The target is a guanylate cyclase domain-containing protein from Hyphomicrobiales, possibly just one domain of it.

Target sequence: MTRKIAAIMAADVFAYSRHIAENEEETLSILATSRKIFDELIDRHGGRIFNTAGDSVMTEFGSAVDAMRAAVDIQEALRSRNLAHLPGRCLQFRIGITVADVVEHEGDLLGDGVNLAARLEGLADPGGICISRWVHDAVVNKVSVAFRDIGEREVKNIPTPVHAYIVDWSDL

Starting minibinder: SIYEKILAILLGNIQRALAEKKKYWDAFDSNEDGDIEAWYKVFETYKANKKEYQKVAKAYKEALAQ

Here is the predicted structure of the unmutated complex.
Amino acid sequence: MTRKIAAIMAADVFAYSRHIAENEEETLSILATSRKIFDELIDRHGGRIFNTAGDSVMTEFGSAVDAMRAAVDIQEALRSRNLAHLPGRCLQFRIGITVADVVEHEGDLLGDGVNLAARLEGLADPGGICISRWVHDAVVNKVSVAFRDIGEREVKNIPTPVHAYIVDWSDL
Amino acid sequence: SIYEKILAILLGNIQRALAEKKKYWDAFDSNEDGDIEAWYKVFETYKANKKEYQKVAKAYKEALAQ
């Protein structure tokens, strides 16, 4: 087992169960296609997918900047895909990012930071990105996206409130 | 105006890139081995033209405000 500092990105599809209930075959097809793009952009930014479950994807990056740039590219690519296919079914991912000290075991990453990334994802709007203050402070002068401070949030099973930011797309 | 001409060109480039991206998505949807590298190049072109469109549109709005 190896300890390391990593940027952790959690992503899943907003309202996935509703999409499946409405049309399972169509939803699975769009998810598979969306995942081809998702996975390509992660790879191009030096990320590694370390866990998947259904619509959920967990990724590590060597830096917060790489994670942030990957997340922005992913959401832009998926947004442009949805525009090109209207009025058809659109899947929207939510993305959460933090930096954490984690334990690598058999290709998986373990630790409170992995859980925090998943909770930050839950705070993101559909098609949005939510990041910890630690990620925000590391990237704010290095990326060209705007952020909105959403303050401290209590998250399930994490005893200290988390200071979070969301990406503000209004200037893009 | 020169701004309007530039914006029209950039909009055309954006629309063409979206149409090309749709073709690659359709290939992926049919479970074919799509050309992901070609898709990525069109995606980069789309992003560049959209960013430039936004810059020119902002400059035009500022010029009209004077």

All structures and binding effects here are computed predictions, not measurements.

## Mutant 1

Q: The binder changes are lysine 21 to arginine and lysine 50 to arginine. Lys21 hydrogen-bonds to target Ser80, and Lys50 forms a salt bridge with target Glu76. Would this bind more weakly or strongly than the starting design, our incumbent?

A: More weakly, by prediction, so the incumbent stays. No reliable pose emerges. Both charges are kept, so arginine's bulkier tip may fit poorly at either site.

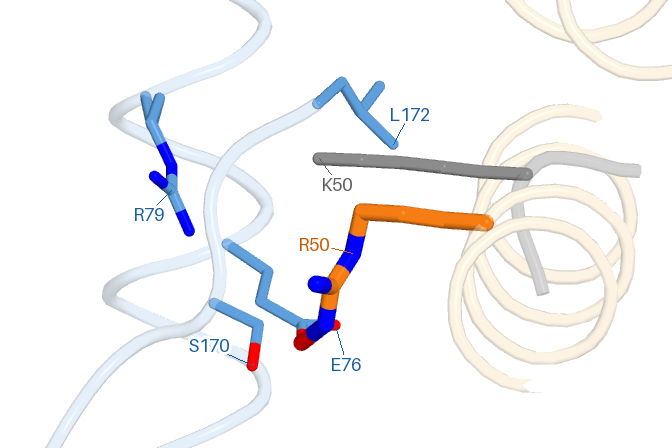
Lysine 50 to arginine near target Glu76, Arg79, Ser170 and Leu172, with the old side chain gray, the new orange and target residues blue. Throughout, dashed lines are the polar contacts of just the one model drawn; the description keeps to bonds found in a majority of the models.

## Mutant 2

Q: What would you expect from isoleucine 36 to threonine, glutamate 37 to aspartate and phenylalanine 43 to threonine? Ile36 rests on target Glu40. Glu37, also near Glu40, pairs with target Arg44. Phe43 covers target Leu41, Asp73, Glu76 and Ala77.

A: Weaker predicted binding, and the changes are dropped. The placement is uncertain, but threonine plausibly cannot cover the ring's patch.

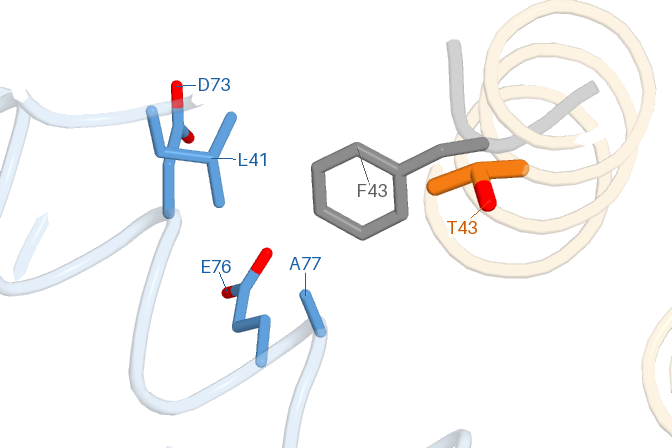
Phenylalanine 43 to threonine, with target Leu41, Asp73, Glu76 and Ala77.

## Mutant 3

Q: Consider tryptophan 25 to phenylalanine and isoleucine 36 to leucine. Trp25 touches target Thr33, Ser34, Ile37, Arg81 and His85; Ile36 touches target Glu40. Is binding raised, lowered or preserved?

A: Roughly preserved in the model, so the incumbent stands. Phe25 keeps target Ile37 and Arg81, Leu36 keeps Glu40, and binder Tyr46 gains a hydrogen bond to target Glu76. A smaller ring seems adequate at 25.

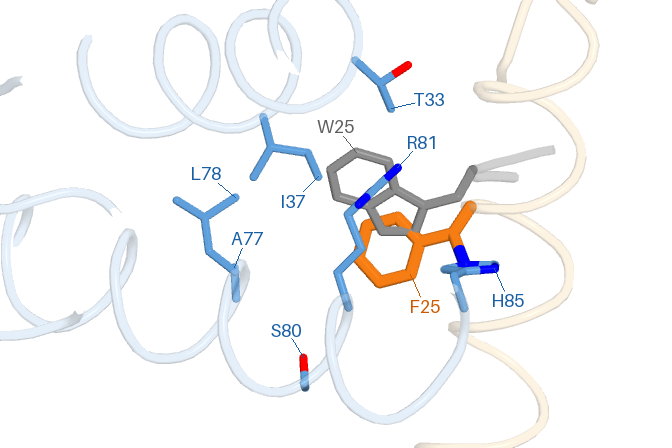
Tryptophan 25 to phenylalanine, with target residues including Ile37 and Arg81.

## Mutant 4

Q: Binder Leu18 grazes target Ser80 and Ala84, while Lys50 pairs with target Glu76. Would leucine 18 to alanine with lysine 50 to methionine bind less well?

A: Yes, it is predicted to, and is set aside. Without a dependable pose, lost nonpolar surface and lost charge both remain possible causes.

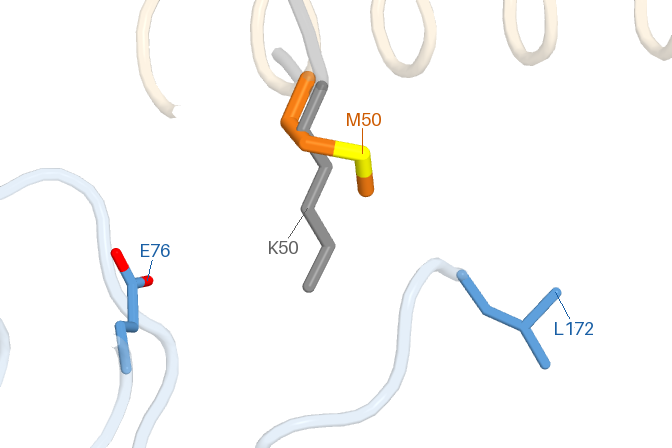
Lysine 50 to methionine, with target Glu76 and Leu172.

## Mutant 5

Q: Are isoleucine 36 to glutamine and glutamine 54 to phenylalanine worth keeping? Ile36 lies against target Glu40, and Gln54 brushes target Asp171 and Leu172.

A: No, predicted binding declines. The model cannot settle on a pose; polar glutamine may pack poorly at 36, or the ring may not suit 54.

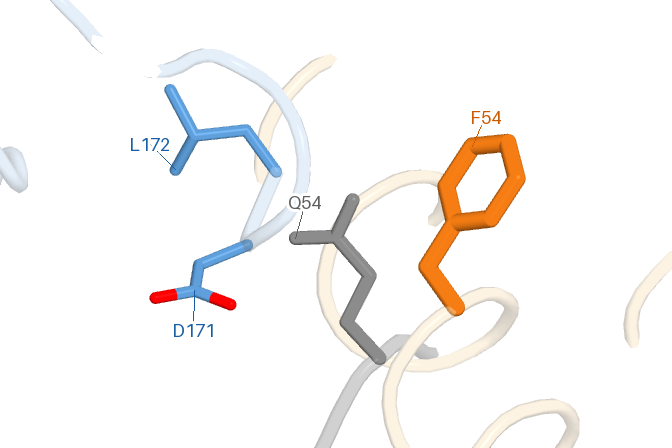
Glutamine 54 to phenylalanine, with target Asp171 and Leu172.

## Mutant 6

Q: Binder Lys22 skims target Ala84, and Lys50 pairs with target Glu76. True or false: lysine 22 to histidine with lysine 50 to glutamine alters binding very little.

A: False; computed binding deteriorates, and the incumbent remains. Both changes remove positive charge, but no trustworthy pose shows whether that matters.

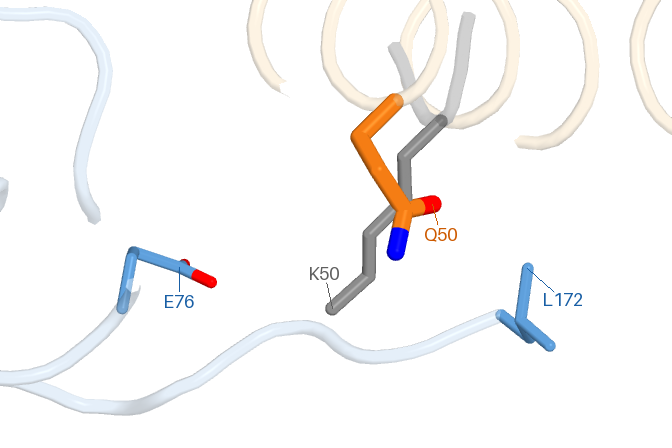
Lysine 50 to glutamine, with target Glu76 and Leu172.

## Mutant 7

Q: Binder Asp26 lightly touches target His85, and Glu37 pairs with target Arg44. Would aspartate 26 to histidine with glutamate 37 to isoleucine bind more weakly or strongly?

A: More weakly, the prediction says, so neither is kept. The pose is unresolved, though isoleucine cannot form the salt bridge, a plausible cost.

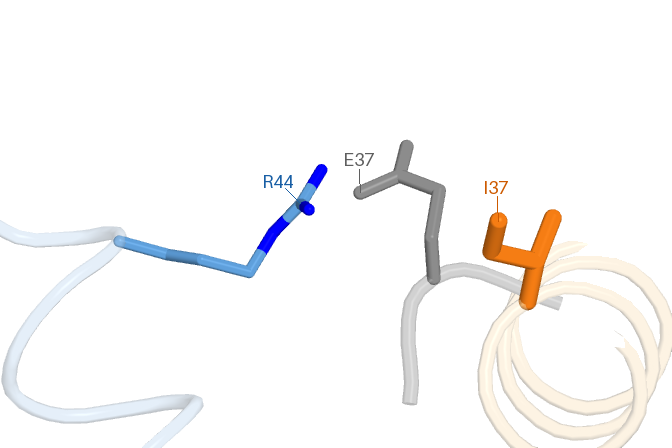
Glutamate 37 to isoleucine, with target Arg44.

## Mutant 8

Q: What would tryptophan 25 to tyrosine and phenylalanine 28 to tryptophan do? Trp25 spans target Thr33, Ser34, Ile37, Arg81 and His85; Phe28 meets target Thr33, Lys36 and Ile37.

A: They strengthen predicted binding, making a new incumbent. Tyr25 packs against target Ile37, Arg81 and Ala84 and hydrogen-bonds to Ser80. Trp28 keeps target Thr33 and Lys36, and binder Lys50 now also packs against target Glu76. Tyrosine's hydroxyl may offer what phenylalanine could not, but Trp28 could equally be responsible.

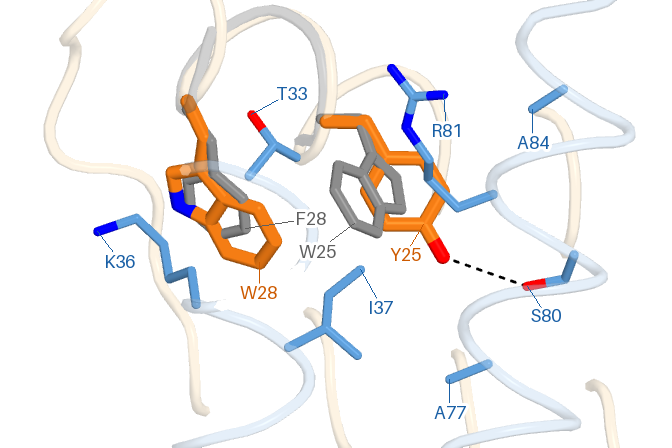
Tryptophan 25 to tyrosine and phenylalanine 28 to tryptophan, with target residues including Thr33, Lys36, Ile37 and Ser80.

## Mutant 9

Q: Consider tyrosine 25 to serine, tyrosine 40 to phenylalanine and glutamine 54 to leucine. Tyr25 contacts target Ile37, Ser80, Arg81 and Ala84; Tyr40, target Leu41 and Arg44; Gln54, target Leu172. Does binding rise, fall or hold?

A: It falls sharply in the prediction, and the incumbent stays. No convincing pose forms. Losing the ring at 25 is a likely contributor, since serine is too small to replace its packing.

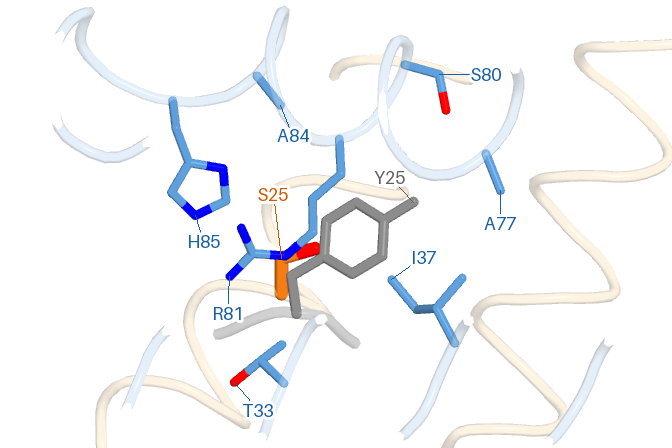
Tyrosine 25 to serine, with target residues including Ile37, Ser80, Arg81 and Ala84.

## Mutant 10

Q: Binder Ile36 and Glu37 both sit by target Glu40, with Glu37 bridging to target Arg44. Would isoleucine 36 to glutamate with glutamate 37 to aspartate bind less well?

A: Yes, far less well by prediction, so both are discarded. The pose is doubtful, but Glu36 may repel target Glu40, and the shorter Asp37 may struggle to reach Arg44.

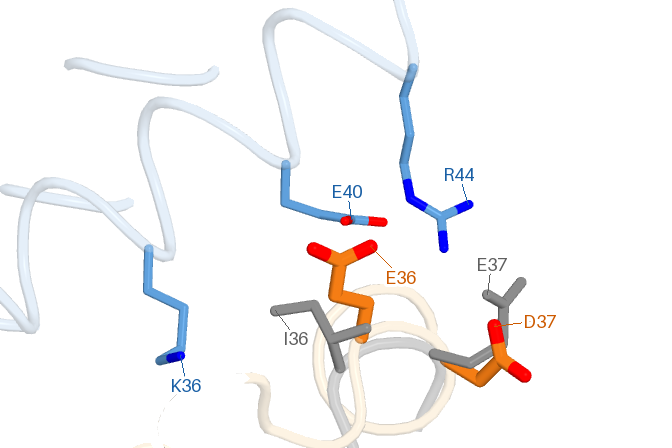
Isoleucine 36 to glutamate and glutamate 37 to aspartate, laid onto the earlier design's pose, with target Lys36, Glu40 and Arg44.

## Mutant 11

Q: Are phenylalanine 43 to serine and lysine 47 to arginine worth adopting? Phe43 covers target Leu41, Asp73, Glu76 and Ala77; Lys47 packs and pairs with target Asp73.

A: No, expected binding drops steeply, with no reliable placement. Arginine preserves the charge, so suspicion falls mainly on the missing ring.

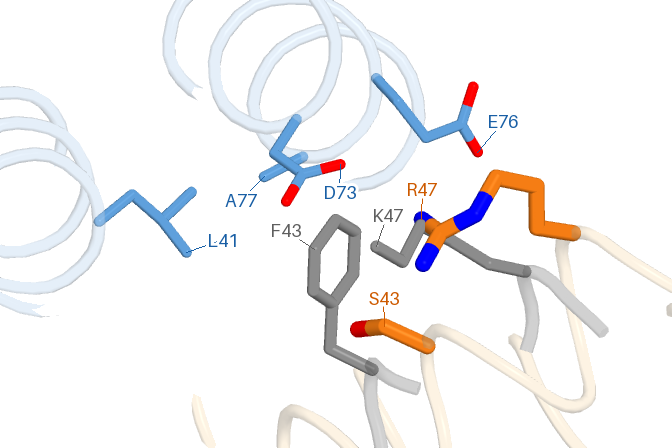
Phenylalanine 43 to serine and lysine 47 to arginine, with target Leu41, Asp73, Glu76 and Ala77.

## Mutant 12

Q: Binder Lys21 hydrogen-bonds to target Ser80, and Gln54 rests on target Leu172. True or false: lysine 21 to leucine with glutamine 54 to arginine makes little difference.

A: False; predicted binding improves greatly, and this becomes the incumbent. Leu21 only grazes target Ser80, Arg54 keeps Leu172, and binder Leu18 now packs against target Leu83. Better nonpolar packing may help, though these contacts hardly explain so large a gain.

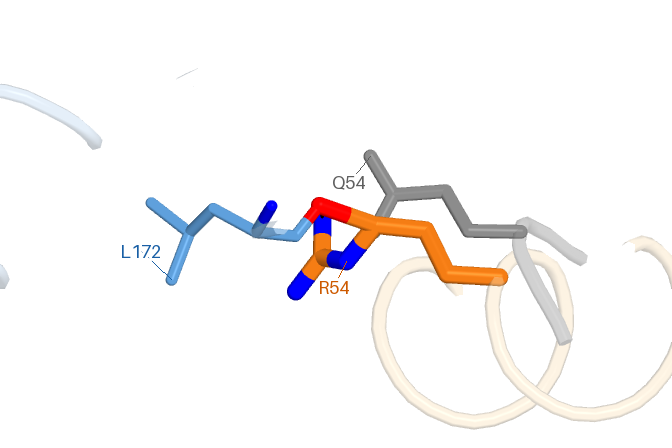
Glutamine 54 to arginine, with target Leu172.

## Mutant 13

Q: Take lysine 5 to alanine, aspartate 33 to glutamate and lysine 50 to valine. Only Lys50 has a steady contact, its salt bridge to target Glu76. Is binding weaker or stronger?

A: Stronger, as modelled, and all three are carried forward. Ala5 and Glu33 make no lasting contact, while Val50 brushes target Glu76 and Leu172. Binder Tyr25 gains target Thr33 and His85, binder Asp26 hydrogen-bonds to His85, and binder Trp39 loses target Ala77. Binder Arg54 now pairs with Glu76, perhaps making Lys50 dispensable; earlier mutants at 50 lacked that arginine.

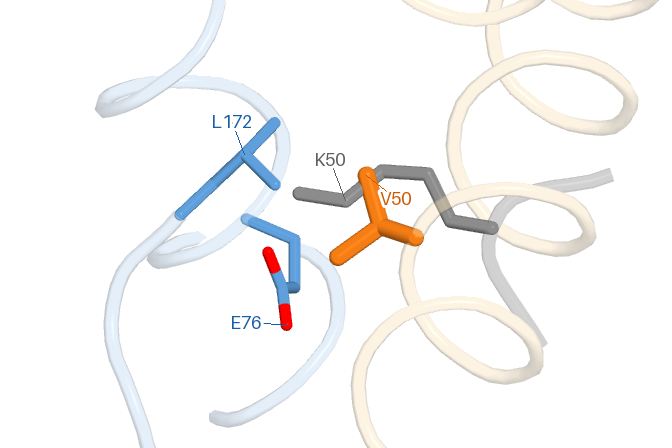
Lysine 50 to valine, with target Glu76 and Leu172.

## Mutant 14

Q: What would you expect from lysine 22 to glycine, isoleucine 36 to valine and phenylalanine 43 to methionine? Lys22 lies on target Ala84 and His85; Ile36 on target Glu40; Phe43 on target Leu41, Asp73, Glu76 and Ala77.

A: Much weaker predicted binding, so the incumbent holds. Val36 keeps target Glu40, but Gly22 scarcely reaches Ala84 and Met43 retains only Ala77. Lost packing probably hurts, and glycine may also loosen the helix.

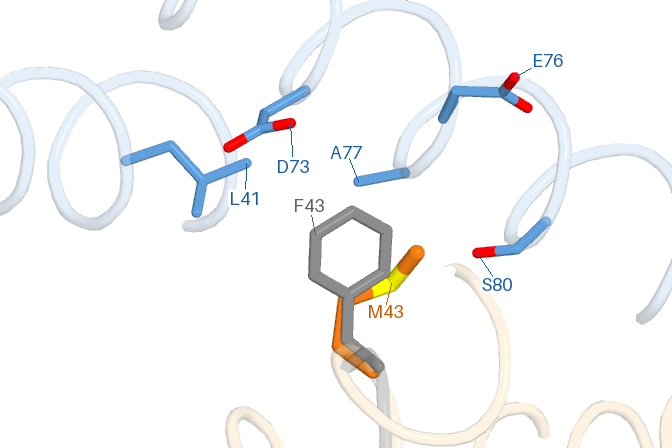
Phenylalanine 43 to methionine, with target Leu41, Asp73, Glu76, Ala77 and Ser80.

## Mutant 15

Q: Consider serine 30 to alanine and lysine 51 to glutamate. Ser30 has no regular target contact, and Lys51 skims target Ser144. Is binding raised, lowered or preserved?

A: About preserved, by prediction, and the incumbent is retained. Neither new residue holds a contact, suggesting both sites are peripheral. Binder Lys47 stops packing against target Asp73, while binder Glu44 loses its like-charge approach to it.

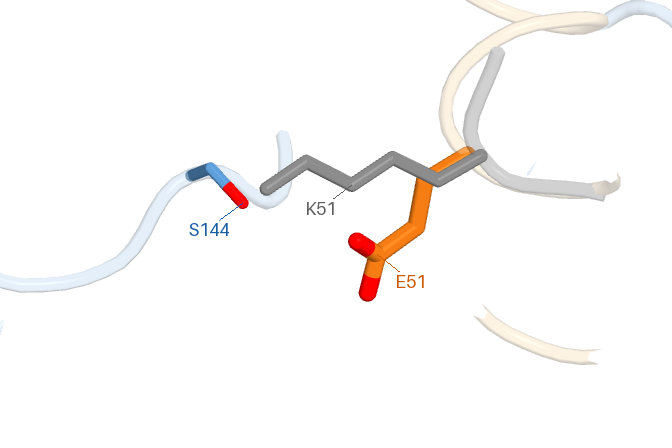
Lysine 51 to glutamate, with target Ser144.

## Mutant 16

Q: Binder Trp39 packs against target Ile37 and Leu41. Binder Arg54 pairs with target Glu76 and touches Ser170, close to the like-charged Arg79. Would tryptophan 39 to glutamine with arginine 54 to tyrosine bind less well?

A: Yes, far less well in the model, and neither is kept. Gln39 makes no steady contact, and Tyr54 merely brushes target Ser170 and Leu172. Binder Trp28 gains contacts with target Lys36 and Ile37, but binder Asp29 loses backbone hydrogen bonds to target Ser29 and Thr33. The lost hydrophobic packing and salt bridge probably both matter.

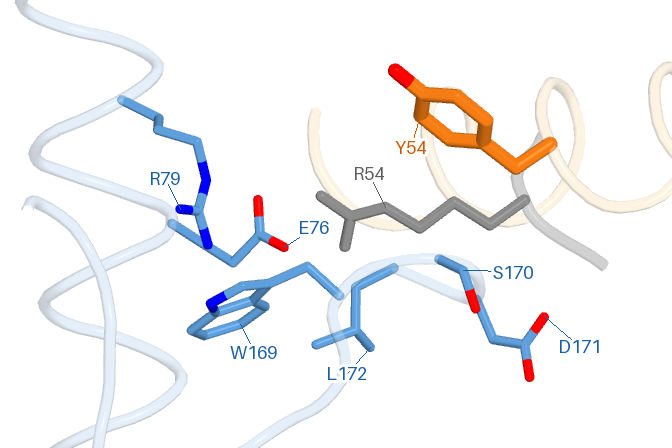
Arginine 54 to tyrosine, with target residues including Glu76, Arg79, Ser170 and Leu172.

## What this target wants

The best design is mutant 13, which includes the changes from mutants 8 and 12 and is predicted to bind far better than the start.

Final sequence: SIYEAILAILLGNIQRALAELKKYYDAWDSNEEGDIEAWYKVFETYKANVKEYRKVAKAYKEALAQ

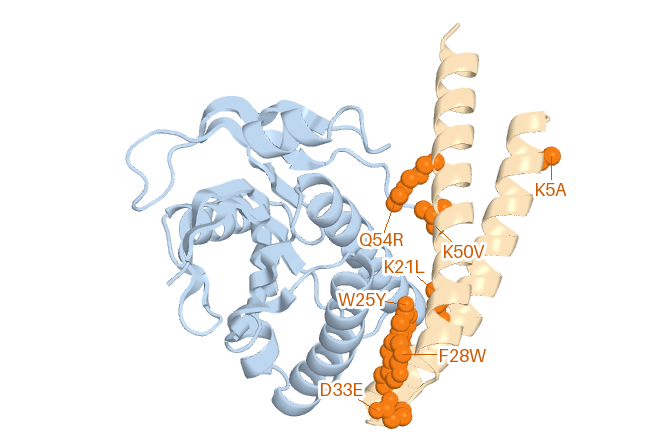
The final complex, with the target pale blue, the binder pale orange and side chains that differ from the start as orange spheres.

The predictions favor an aromatic core, though changes always came in groups, so each position's role is inferred. On the binder's first helix, Tyr25 packs around target Ile37 and Arg81 and hydrogen-bonds to Ser80, while Trp28 covers target Thr33 and Lys36. On the second, Trp39, Tyr40 and Phe43 gather around target Leu41. At the edges, the favored design has leucine at 18 and 21 near target Ser80, and a branched nonpolar residue at 36.

Salt bridges frame this core: binder Asp29 with target Arg81, binder Glu37 with target Arg44, binder Lys47 with target Asp73, and binder Arg54 with target Glu76. With Arg54 present, valine serves at 50.

The predictions argue against giving up the rings at binder positions 25, 39 and 43, putting polar or acidic residues at 36, shortening or neutralizing Glu37, and placing glycine at 22.